Design review of an antibody Fv against methylmalonyl-CoA mutase

The target is a bacterial methylmalonyl-CoA mutase, possibly a single domain of the enzyme.

Target sequence: MGKDRRKEKMKVLMARFSLDGHDRGLLSIMSSFRDAGIEVVYIYFSDPKELAKVAEEEDADVIGLTSSMGQHLYIASTLLKVLNERRINAPVIIGGVIPTRDVPELLDMGIKKVFGPGSAPRDAVDFIYGLSI

The site is mostly loop. It includes the acidic pair D59 and D61, a stretch running from helical N84 and E85 through loop residues R87 to P91, and the areas around K112 and L131.

Starting Fv: VH: QVQLVQSGAEVKKPGASVKVSCKASGYTFTSYFMNWVRQAPGQGLEWMGDIQLESGSPQYDKKFQGRVTMTRDTSISTAYMELSRLRSDDTAVYYCARAYLNLYSAEGLDVWGQGTTVTVSS VL: DIQMTQSPSFLSASVGDRVTITCRASQGIKYYDAWYQQKPEKAPKRLIYAASKLQSGVPSRFSGSGSGTEFTLTISSLQPEDFATYYCQQIRKFPWTFGQGTKLEIK

The predicted pose of the binder on its target:
């Protein structure tokens, strides 16, 4: 049985909390997305409301959070509430320095996938394409 | 088991109002949006609006803006749709249907109520 | 608003036939397409979401495909219980909109 090869180009809004001054791994992930045909929009943000507004304006399919400052639970929770209020139908994924003990809590609040420090960029690419199969 | 059970059929005169209830069971009520969809006799499906069940924040199709009110009571897991200033062309079956937003993309309306027939006649 | 146009509006077919229903969106909706089956005097039932994902409990003879502006629902070998009306829906942008329906009747 042959596979259907038709795929719409996915758009990912990659967002970094503006107080985080360093994330070399993020550039590698974005390059991998672009190489896989995924459109990437990248922003810094300080307020989840700003992030939600950009996601709506860009018509993003997926919102990718990165955090290395330990505020990931608060940021994720606040963003999900704002997305709900604005009826933005885009799953949120999160990567970066995420303690293993926090992963269940992130998933329970509605984060769709968590990518820890050992995750390969391909894991994120595969997740994005799995949304449309 | 996930279930949406709606109130019974209604017969109304033009100019009146109708309020349809939709009681949910078998899942976390506030994790969803409740949508209202109607179907006139012999016609297709028409989306009317939705309500975010946790906040109570509604959104309406502009066709119904000013005549429709969507509410809920989280203590009894029940959503309501009220349509005012009824006309004969409001005769339809009214469905509630849930959608899970922000946690799943592209899901649509996975569970539907049985429908409530509203007949508007002079 | 995004218009969804189904074709055909009516389809007559026999048990065992392969049936294809097409839905076209007035602007791109990527993969945000769902399909519903409705039998007389019953609520609609979701068959397909995200263009191609099969709802749990729906027989594997049902399949969906498409992206962008053109989508199809296929029934590979029609069964007696499949005679119904089928609706596509776009769920990319509010207001959510349905196709006008395709009534599938016994030939």
């Amino acid at each position: 049985m042959g596979k259907d090869r038709r795929k719409e180009k996915m758009k990912v809004l990659m967002a970094r909390f503006s107080l985080d001054g360093h994330d070399r791994g993020l550039l590698s992930i974005m390059s991998s997305f672009r190489d896989a045909g995924i459109e990437v929009v990248y922003i810094y943000f300080s307020d989840p409301k700003e992030l939600a507004k950009v996601a709506e304006e860009e018509d993003a399919d997926v919102i990718g959070l990165t955090s290395s400052m330990g505020q990931h639970l608060y940021i994720a929770s606040t963003l999900l509430k704002v997305l709900n209020e604005r009826r933005i139908n885009a799953p949120v994924i999160i990567g970066g320095v995420i303690p293993t003990r926090d992963v269940p809590e992130l998933l329970d609040m509605g984060i769709k996938k968590v990518f820890g420090p050992g995750s390969a960029p391909r894991d994120a690419v595969d997740f994005i394409y799995g949304l449309s199969i | 088991q996930v279930q949406l059970v709606q109130s019974g059929a209604e017969v109304k005169k033009p100019g009146a109002s109708v309020k349809v209830s939709c009681k949910a069971s078998g899942y976390t009520f506030t994790s969803y949006f409740m949508n209202w969809v109607r179907q006139a006799p012999g016609q297709g499906l028409e989306w009317m609006g939705d309500i975010q069940l946790e906040s109570g924040s509604p959104q309406y199709d502009k066709k119904f803006q000013g005549r429709v009110t969507m509410t809920r009571d989280t203590s009894i897991s029940t959503a309501y749709m009220e349509l005012s200033r009824l006309r004969s062309d409001d005769t339809a079956v009214y469905y509630c249907a849930r959608a899970y937003l922000n946690l799943y993309s592209a899901e649509g309306l996975d569970v539907w109520g049985q429908g409530t027939t509203v007949t508007v006649s002079s | 608003d995004i218009q969804m146009t189904q074709s055909p509006s009516f389809l007559s077919a026999s048990v065992g036939d392969r049936v294809t229903i097409t839905c076209r969106a007035s602007q791109g909706i990527k993969y945000y397409d769902a399909w519903y089956q409705q039998k007389p005097e019953k609520a609609p039932k979701r068959l397909i979401y995200a263009a191609s994902k099969l709802q749990s409990g729906v027989p594997s003879r049902f399949s969906g495909s498409g992206s962008g502006t053109e989508f199809t629902l296929t029934i590979s070998s029609l069964q007696p219980e499949d005679f119904a009306t089928y609706y596509c829906q776009q769920i990319r942008k509010f207001p959510w909109t349905f196709g006008q329906g395709t009534k599938l009747e016994i030939k």

Binder residues are marked HC for the heavy chain or LC for the light chain and are numbered sequentially along each; unmarked residues belong to the target. Every structure and effect described here comes from computational prediction rather than measurement.

1. LC F94D, in CDR-L3, greatly weakens predicted affinity for the target. The starting phenylalanine rests against R87, whereas the aspartate variant has no reliable bound arrangement. Aspartate could in principle pair with arginine, but this position appears to need the ring's broad surface more than a negative charge. The starting design stays.

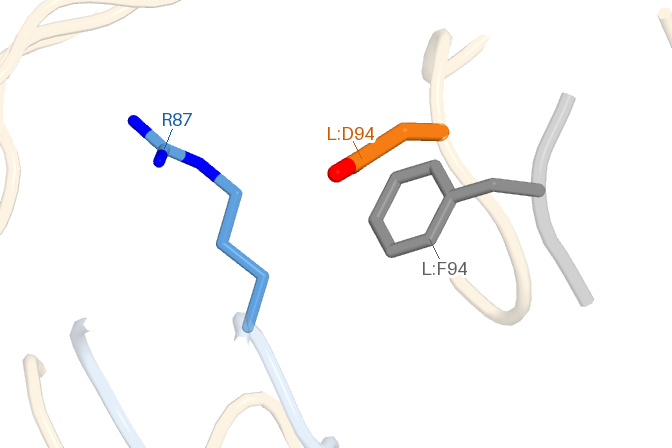
LC F94D beside target R87, with the old side chain in gray, the new one in orange and the target residue in blue. Here and below, any dashes link polar atoms that lie close in one sampled model; only those that persist from model to model count as bonds in the text.

2. HC P58T, HC Y100P and HC Y104W together strengthen predicted binding. In CDR-H3, HC Y104 lies against K112 alone, while the larger tryptophan also covers A90 and P91. HC position 58 grazes R87 before and after, and HC position 100 makes no lasting contact. The Fv shifts, bringing LC Y32 and LC R92 onto N89 and HC L103 onto R87, at the cost of some packing on N84 and M10. The wider ring is a plausible contributor, though its effect is not isolated. All three substitutions carry forward.

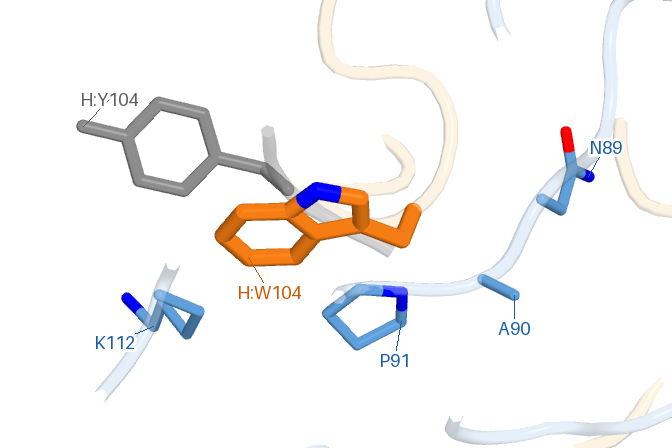
HC Y104W with target N89, A90, P91 and K112.

3. With HC L101F, LC Y32L and LC S52G included, the binder is expected to fall far behind the best design so far. Beforehand, LC Y32 in CDR-L1 leans on N89, HC L101 in CDR-H3 brushes N84, and LC S52 has no regular partner. The variant cannot be placed with confidence. Losing the tyrosine ring or crowding N84 with phenylalanine could each be responsible, and none of the three is kept.

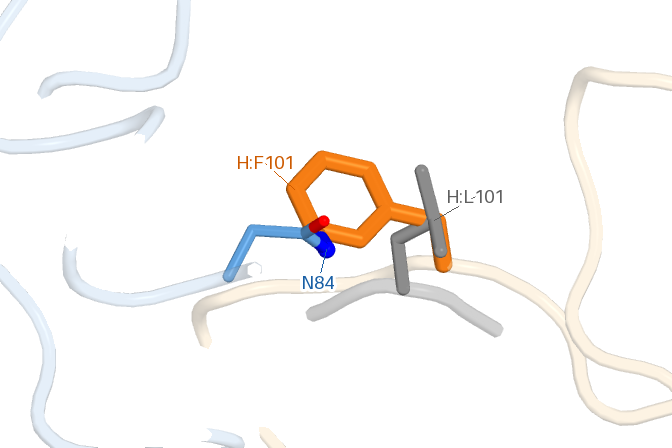
HC L101F next to target N84.

4. With HC T58D, modelled binding holds about steady. Threonine and aspartate at this CDR-H2 position both only skim R87. The added charge forms no salt bridge, presumably because it is poorly placed to meet the arginine, and threonine stays.

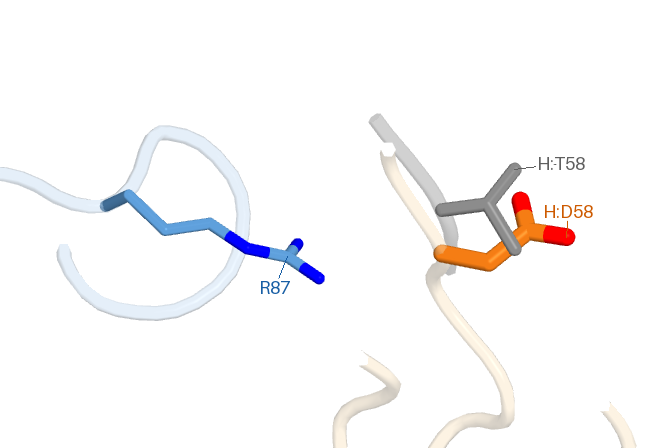
HC T58D near target R87.

5. HC F33D and HC Q52N make predicted binding much weaker. HC F33 in CDR-H1 supports R87, while HC Q52 in CDR-H2 lightly touches N84, E85 and R87. No dependable complex emerges after the change. As in variant 1, replacing a ring beside R87 with aspartate may remove important packing, though the shorter asparagine could contribute. Both are dropped.

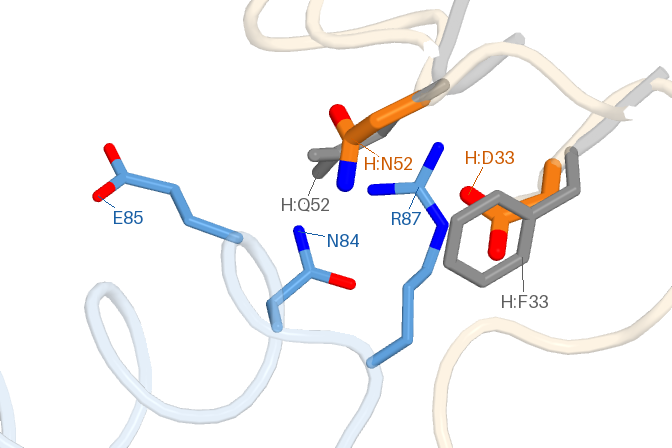
HC F33D and HC Q52N with target N84, E85 and R87.

6. HC W104Y, HC A106Y and HC D110S, all in CDR-H3, leave predicted affinity roughly as is. The restored HC Y104 meets R87 instead of the tryptophan's A90, P91 and K112. HC Y106 gains packing and a backbone hydrogen bond at L131, where alanine had no stable contact, and HC position 110 remains unengaged. Elsewhere, contacts grow around L80 and N84 and recede at N89. Gains may offset losses, so the tryptophan is replaceable in this combination, but the set is not adopted.

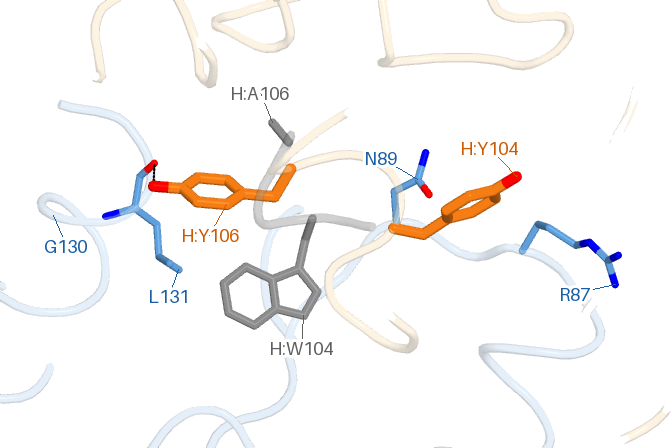
HC W104Y and HC A106Y with target R87, N89, G130 and L131, the old binder overlaid on the new pose.

7. HC L103V, LC G28L and LC I29M leave computed binding essentially unchanged. HC L103 lies against R87 and N89, whereas the shorter valine only just reaches N89. In CDR-L1, LC L28 skims R6 and E8, and LC M29 loses the isoleucine's faint contact with E8. New HC packing on L80 and N84 may compensate for these and other losses at E8, N89 and A90. Nothing carries forward.

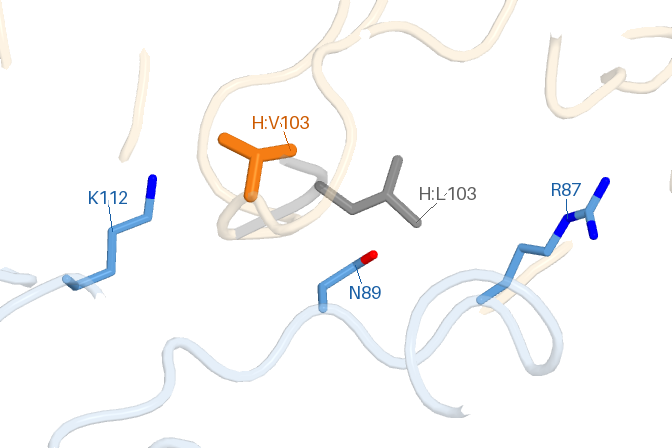
HC L103V with target R87, N89 and K112.

8. A binder carrying HC F33D, HC W104M and LC G28Y is predicted to underperform the best design so far by a wide margin. It gives up the ring against R87 and the ring across A90, P91 and K112, and adds bulk where glycine grazed E8. Its placement on the target is uncertain. HC F33D is shared with variant 5 and is therefore suspect, but flexible methionine may also be a poor substitute for flat tryptophan. The set is discarded.

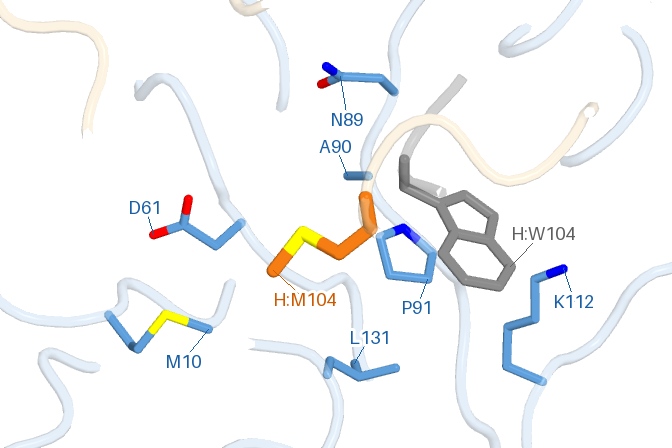
HC W104M with target residues including N89, A90, P91 and K112.

9. With HC I51K and LC I29H, binding rises in the model. HC position 51 in CDR-H2 only brushes R87 before and after, and LC position 29 does the same with E8. Elsewhere, HC W104 gains a backbone-to-backbone hydrogen bond with N89 as LC I91 loses its bond to that residue. These contacts do not clearly explain the gain. Both substitutions join the best design so far.

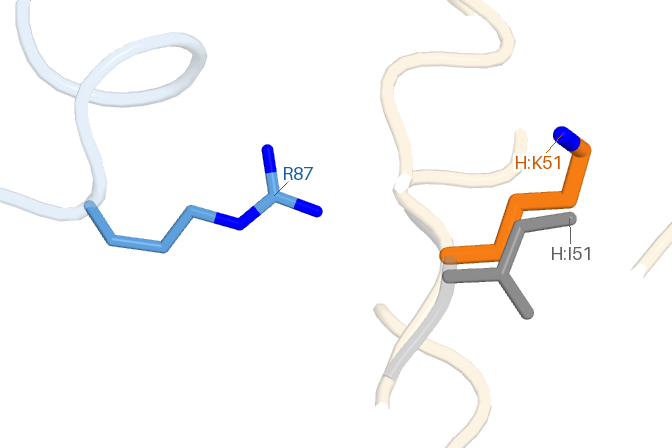
HC I51K near target R87.

10. HC Q52L makes predicted binding stronger. The glutamine hardly engages N84 and R87, whereas leucine settles against N84 and E85 on the helix. Polar residues have carbon surfaces too, and a compact nonpolar side chain probably fits these better. HC N102 also gains hydrogen bonds to N84, and LC K30 trades a hydrogen bond to E8 for packing on M10. The leucine is kept.

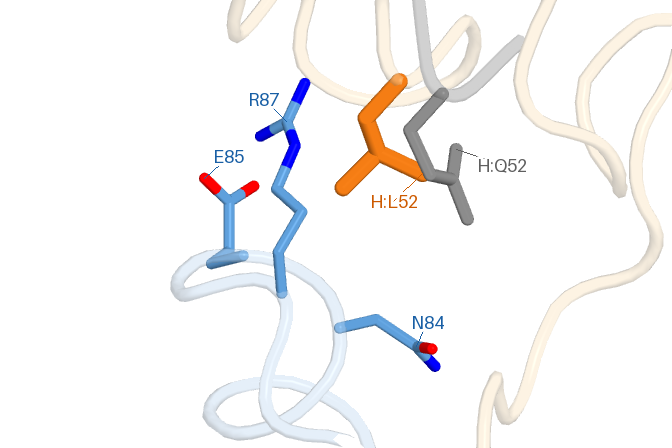
HC Q52L with target N84, E85 and R87.

11. HC T58Q leaves expected affinity about where it is. Glutamine, like threonine, makes only glancing contact with R87, and a new hydrogen bond from neighboring HC S57 to E85 brings no evident benefit. Together with variant 4, this suggests a position tolerant of different polar side chains. Threonine remains.

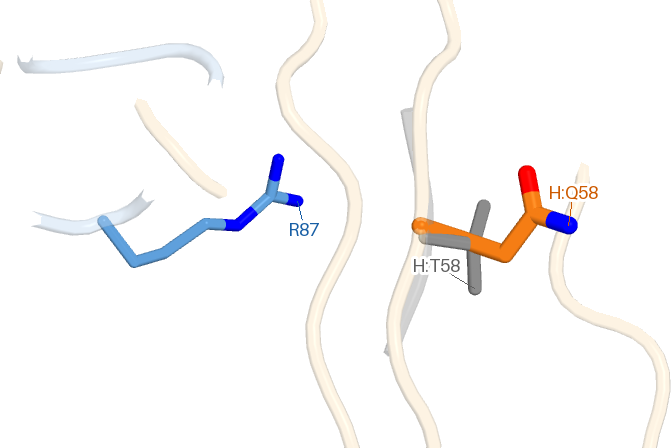
HC T58Q near target R87.

12. LC Y31Q leaves modelled binding much the same. The CDR-L1 tyrosine sits against L131 and S132, which glutamine scarcely reaches, and LC K30 loses its packing on M10. The ring's contact with the end of the target chain thus seems to contribute little. The substitution is not retained.

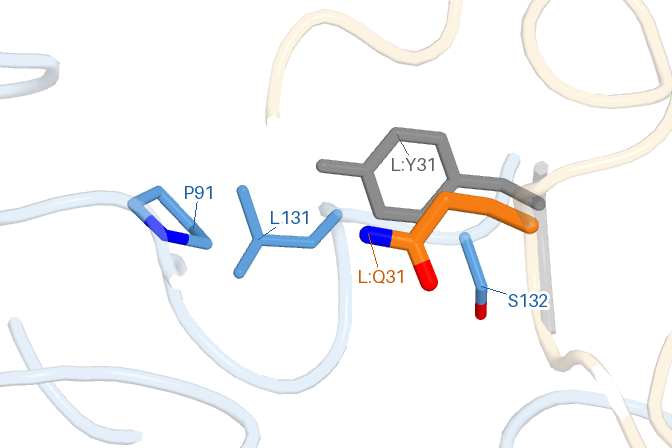
LC Y31Q with target P91, L131 and S132.

13. With HC S55H included, the binder is expected to trail the best design so far. The CDR-H2 serine hydrogen-bonds to E85, while histidine merely grazes it, and LC Y31 also loses its packing on S132. A small hydroxyl probably meets the carboxylate at a distance and angle that the bulkier ring cannot match. Serine stays.

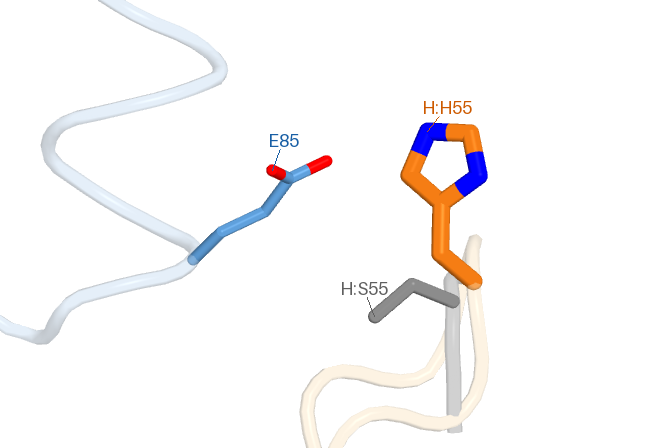
HC S55H beside target E85.

14. With HC N102H, computed binding holds roughly level. The CDR-H3 asparagine hydrogen-bonds to N84 and to the backbone of M109. Histidine keeps a bond to each, loses the additional backbone bond to N84, and adds packing against L80 and G110, while HC S57 gains a bond to E85. Either side chain appears able to bridge this spot, and asparagine is retained.

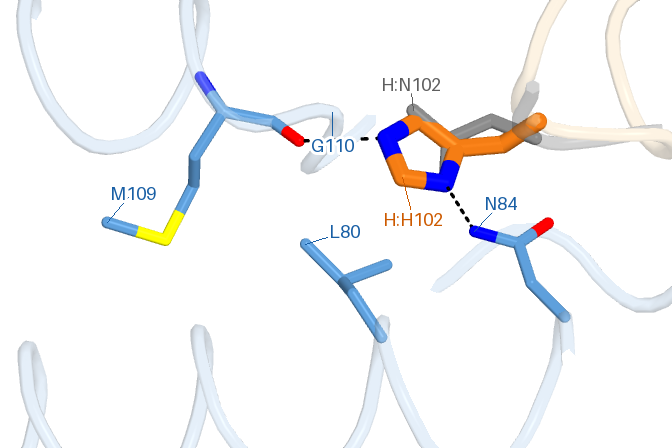
HC N102H with target L80, N84, M109 and G110.

15. HC N102H combined with LC R92N makes predicted binding far weaker. LC R92 in CDR-L3 forms salt bridges with D59 and D61 and a backbone hydrogen bond to N89, while the short, neutral asparagine retains only a light touch on N89. HC H102 contacts M109 and G110 but no longer bonds to N84. LC H29 picks up D61, and LC K30 lets go of E8 and K9. Since HC N102H alone changes little, the lost arginine is the likely cause. The pair is dropped.

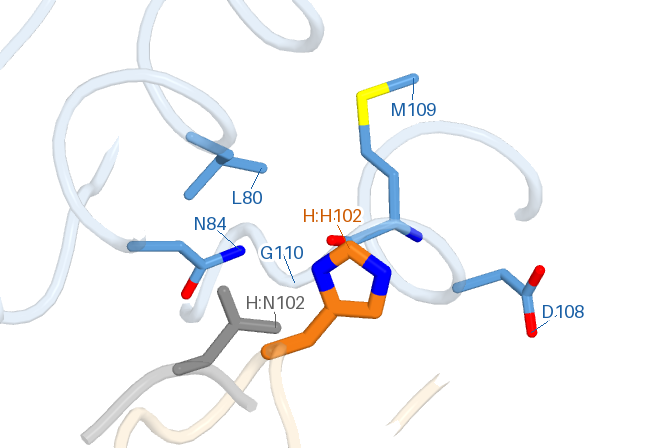
HC N102H with target L80, N84, D108, M109 and G110.

16. HC S57L, LC K30E and LC K93N sharply reduce predicted affinity. Beforehand, HC S57 hydrogen-bonds to R87, LC K30 pairs with D61 while contacting E8, K9 and M10, and LC K93 pairs with D59. The variant yields no trustworthy bound structure. Glutamate near E8 and D61 is probably repelled, but losing the serine hydroxyl or the D59 salt bridge may matter too. None is kept.

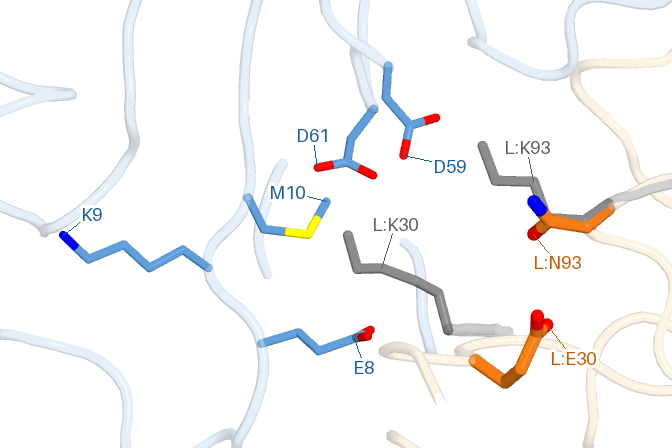
LC K30E and LC K93N with target E8, K9, M10, D59 and D61, the variant overlaid on the earlier design's pose.

17. HC F33P, LC Y31W and LC R92F greatly weaken modelled binding. They remove the ring against N84 and R87, enlarge the one against L131 and S132, and take away the charge bridging D59 and D61. The new contacts cannot be assigned reliably. Earlier variants point toward HC position 33 and LC position 92, although the three effects cannot be separated. The set is not carried forward.

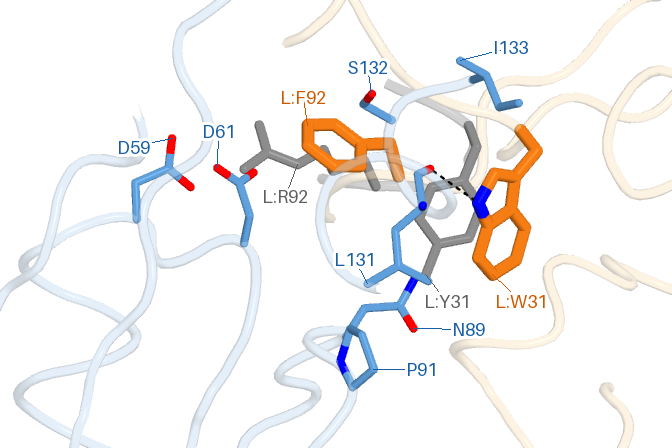
LC Y31W and LC R92F with target D59, D61, N89, P91, L131, S132 and I133.

The best design overall is variant 10, which is predicted to bind far better than the start and has a confidently modelled interface. It carries HC I51K, HC Q52L, HC P58T, HC Y100P, HC Y104W and LC I29H.

Final Fv: VH: QVQLVQSGAEVKKPGASVKVSCKASGYTFTSYFMNWVRQAPGQGLEWMGDKLLESGSTQYDKKFQGRVTMTRDTSISTAYMELSRLRSDDTAVYYCARAPLNLWSAEGLDVWGQGTTVTVSS VL: DIQMTQSPSFLSASVGDRVTITCRASQGHKYYDAWYQQKPEKAPKRLIYAASKLQSGVPSRFSGSGSGTEFTLTISSLQPEDFATYYCQQIRKFPWTFGQGTKLEIK

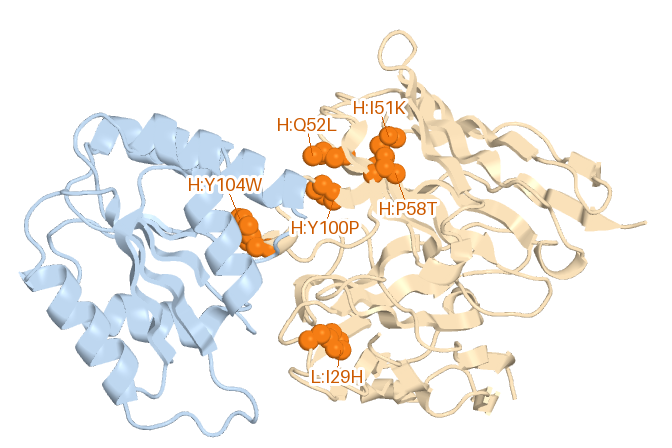
The whole final complex, with the target in pale blue, the binder in pale orange and side chains that differ from the start as orange spheres.

The predictions favor positive charge facing D59 and D61, supplied by LC R92, LC K30 and LC K93, with the clearest evidence for the arginine. Around R87 they favor aromatic rings at HC F33 and LC F94, alongside a salt bridge from HC D50 and hydrogen bonds from HC S57. The helix at N84 and E85 suits nonpolar HC L52, the small hydroxyl of HC S55, and a hydrogen-bonding asparagine or histidine at HC position 102. A broad aromatic at HC position 104 is a reasonable choice, though it is never tested alone.

HC position 58 accepts several polar residues, and LC position 31 can exchange its ring for glutamine at little predicted cost. The changes to avoid, on these predictions, are aspartate in place of the rings around R87, a bulky replacement for HC S55, and neutralizing or reversing the LC charges that face the acidic pair.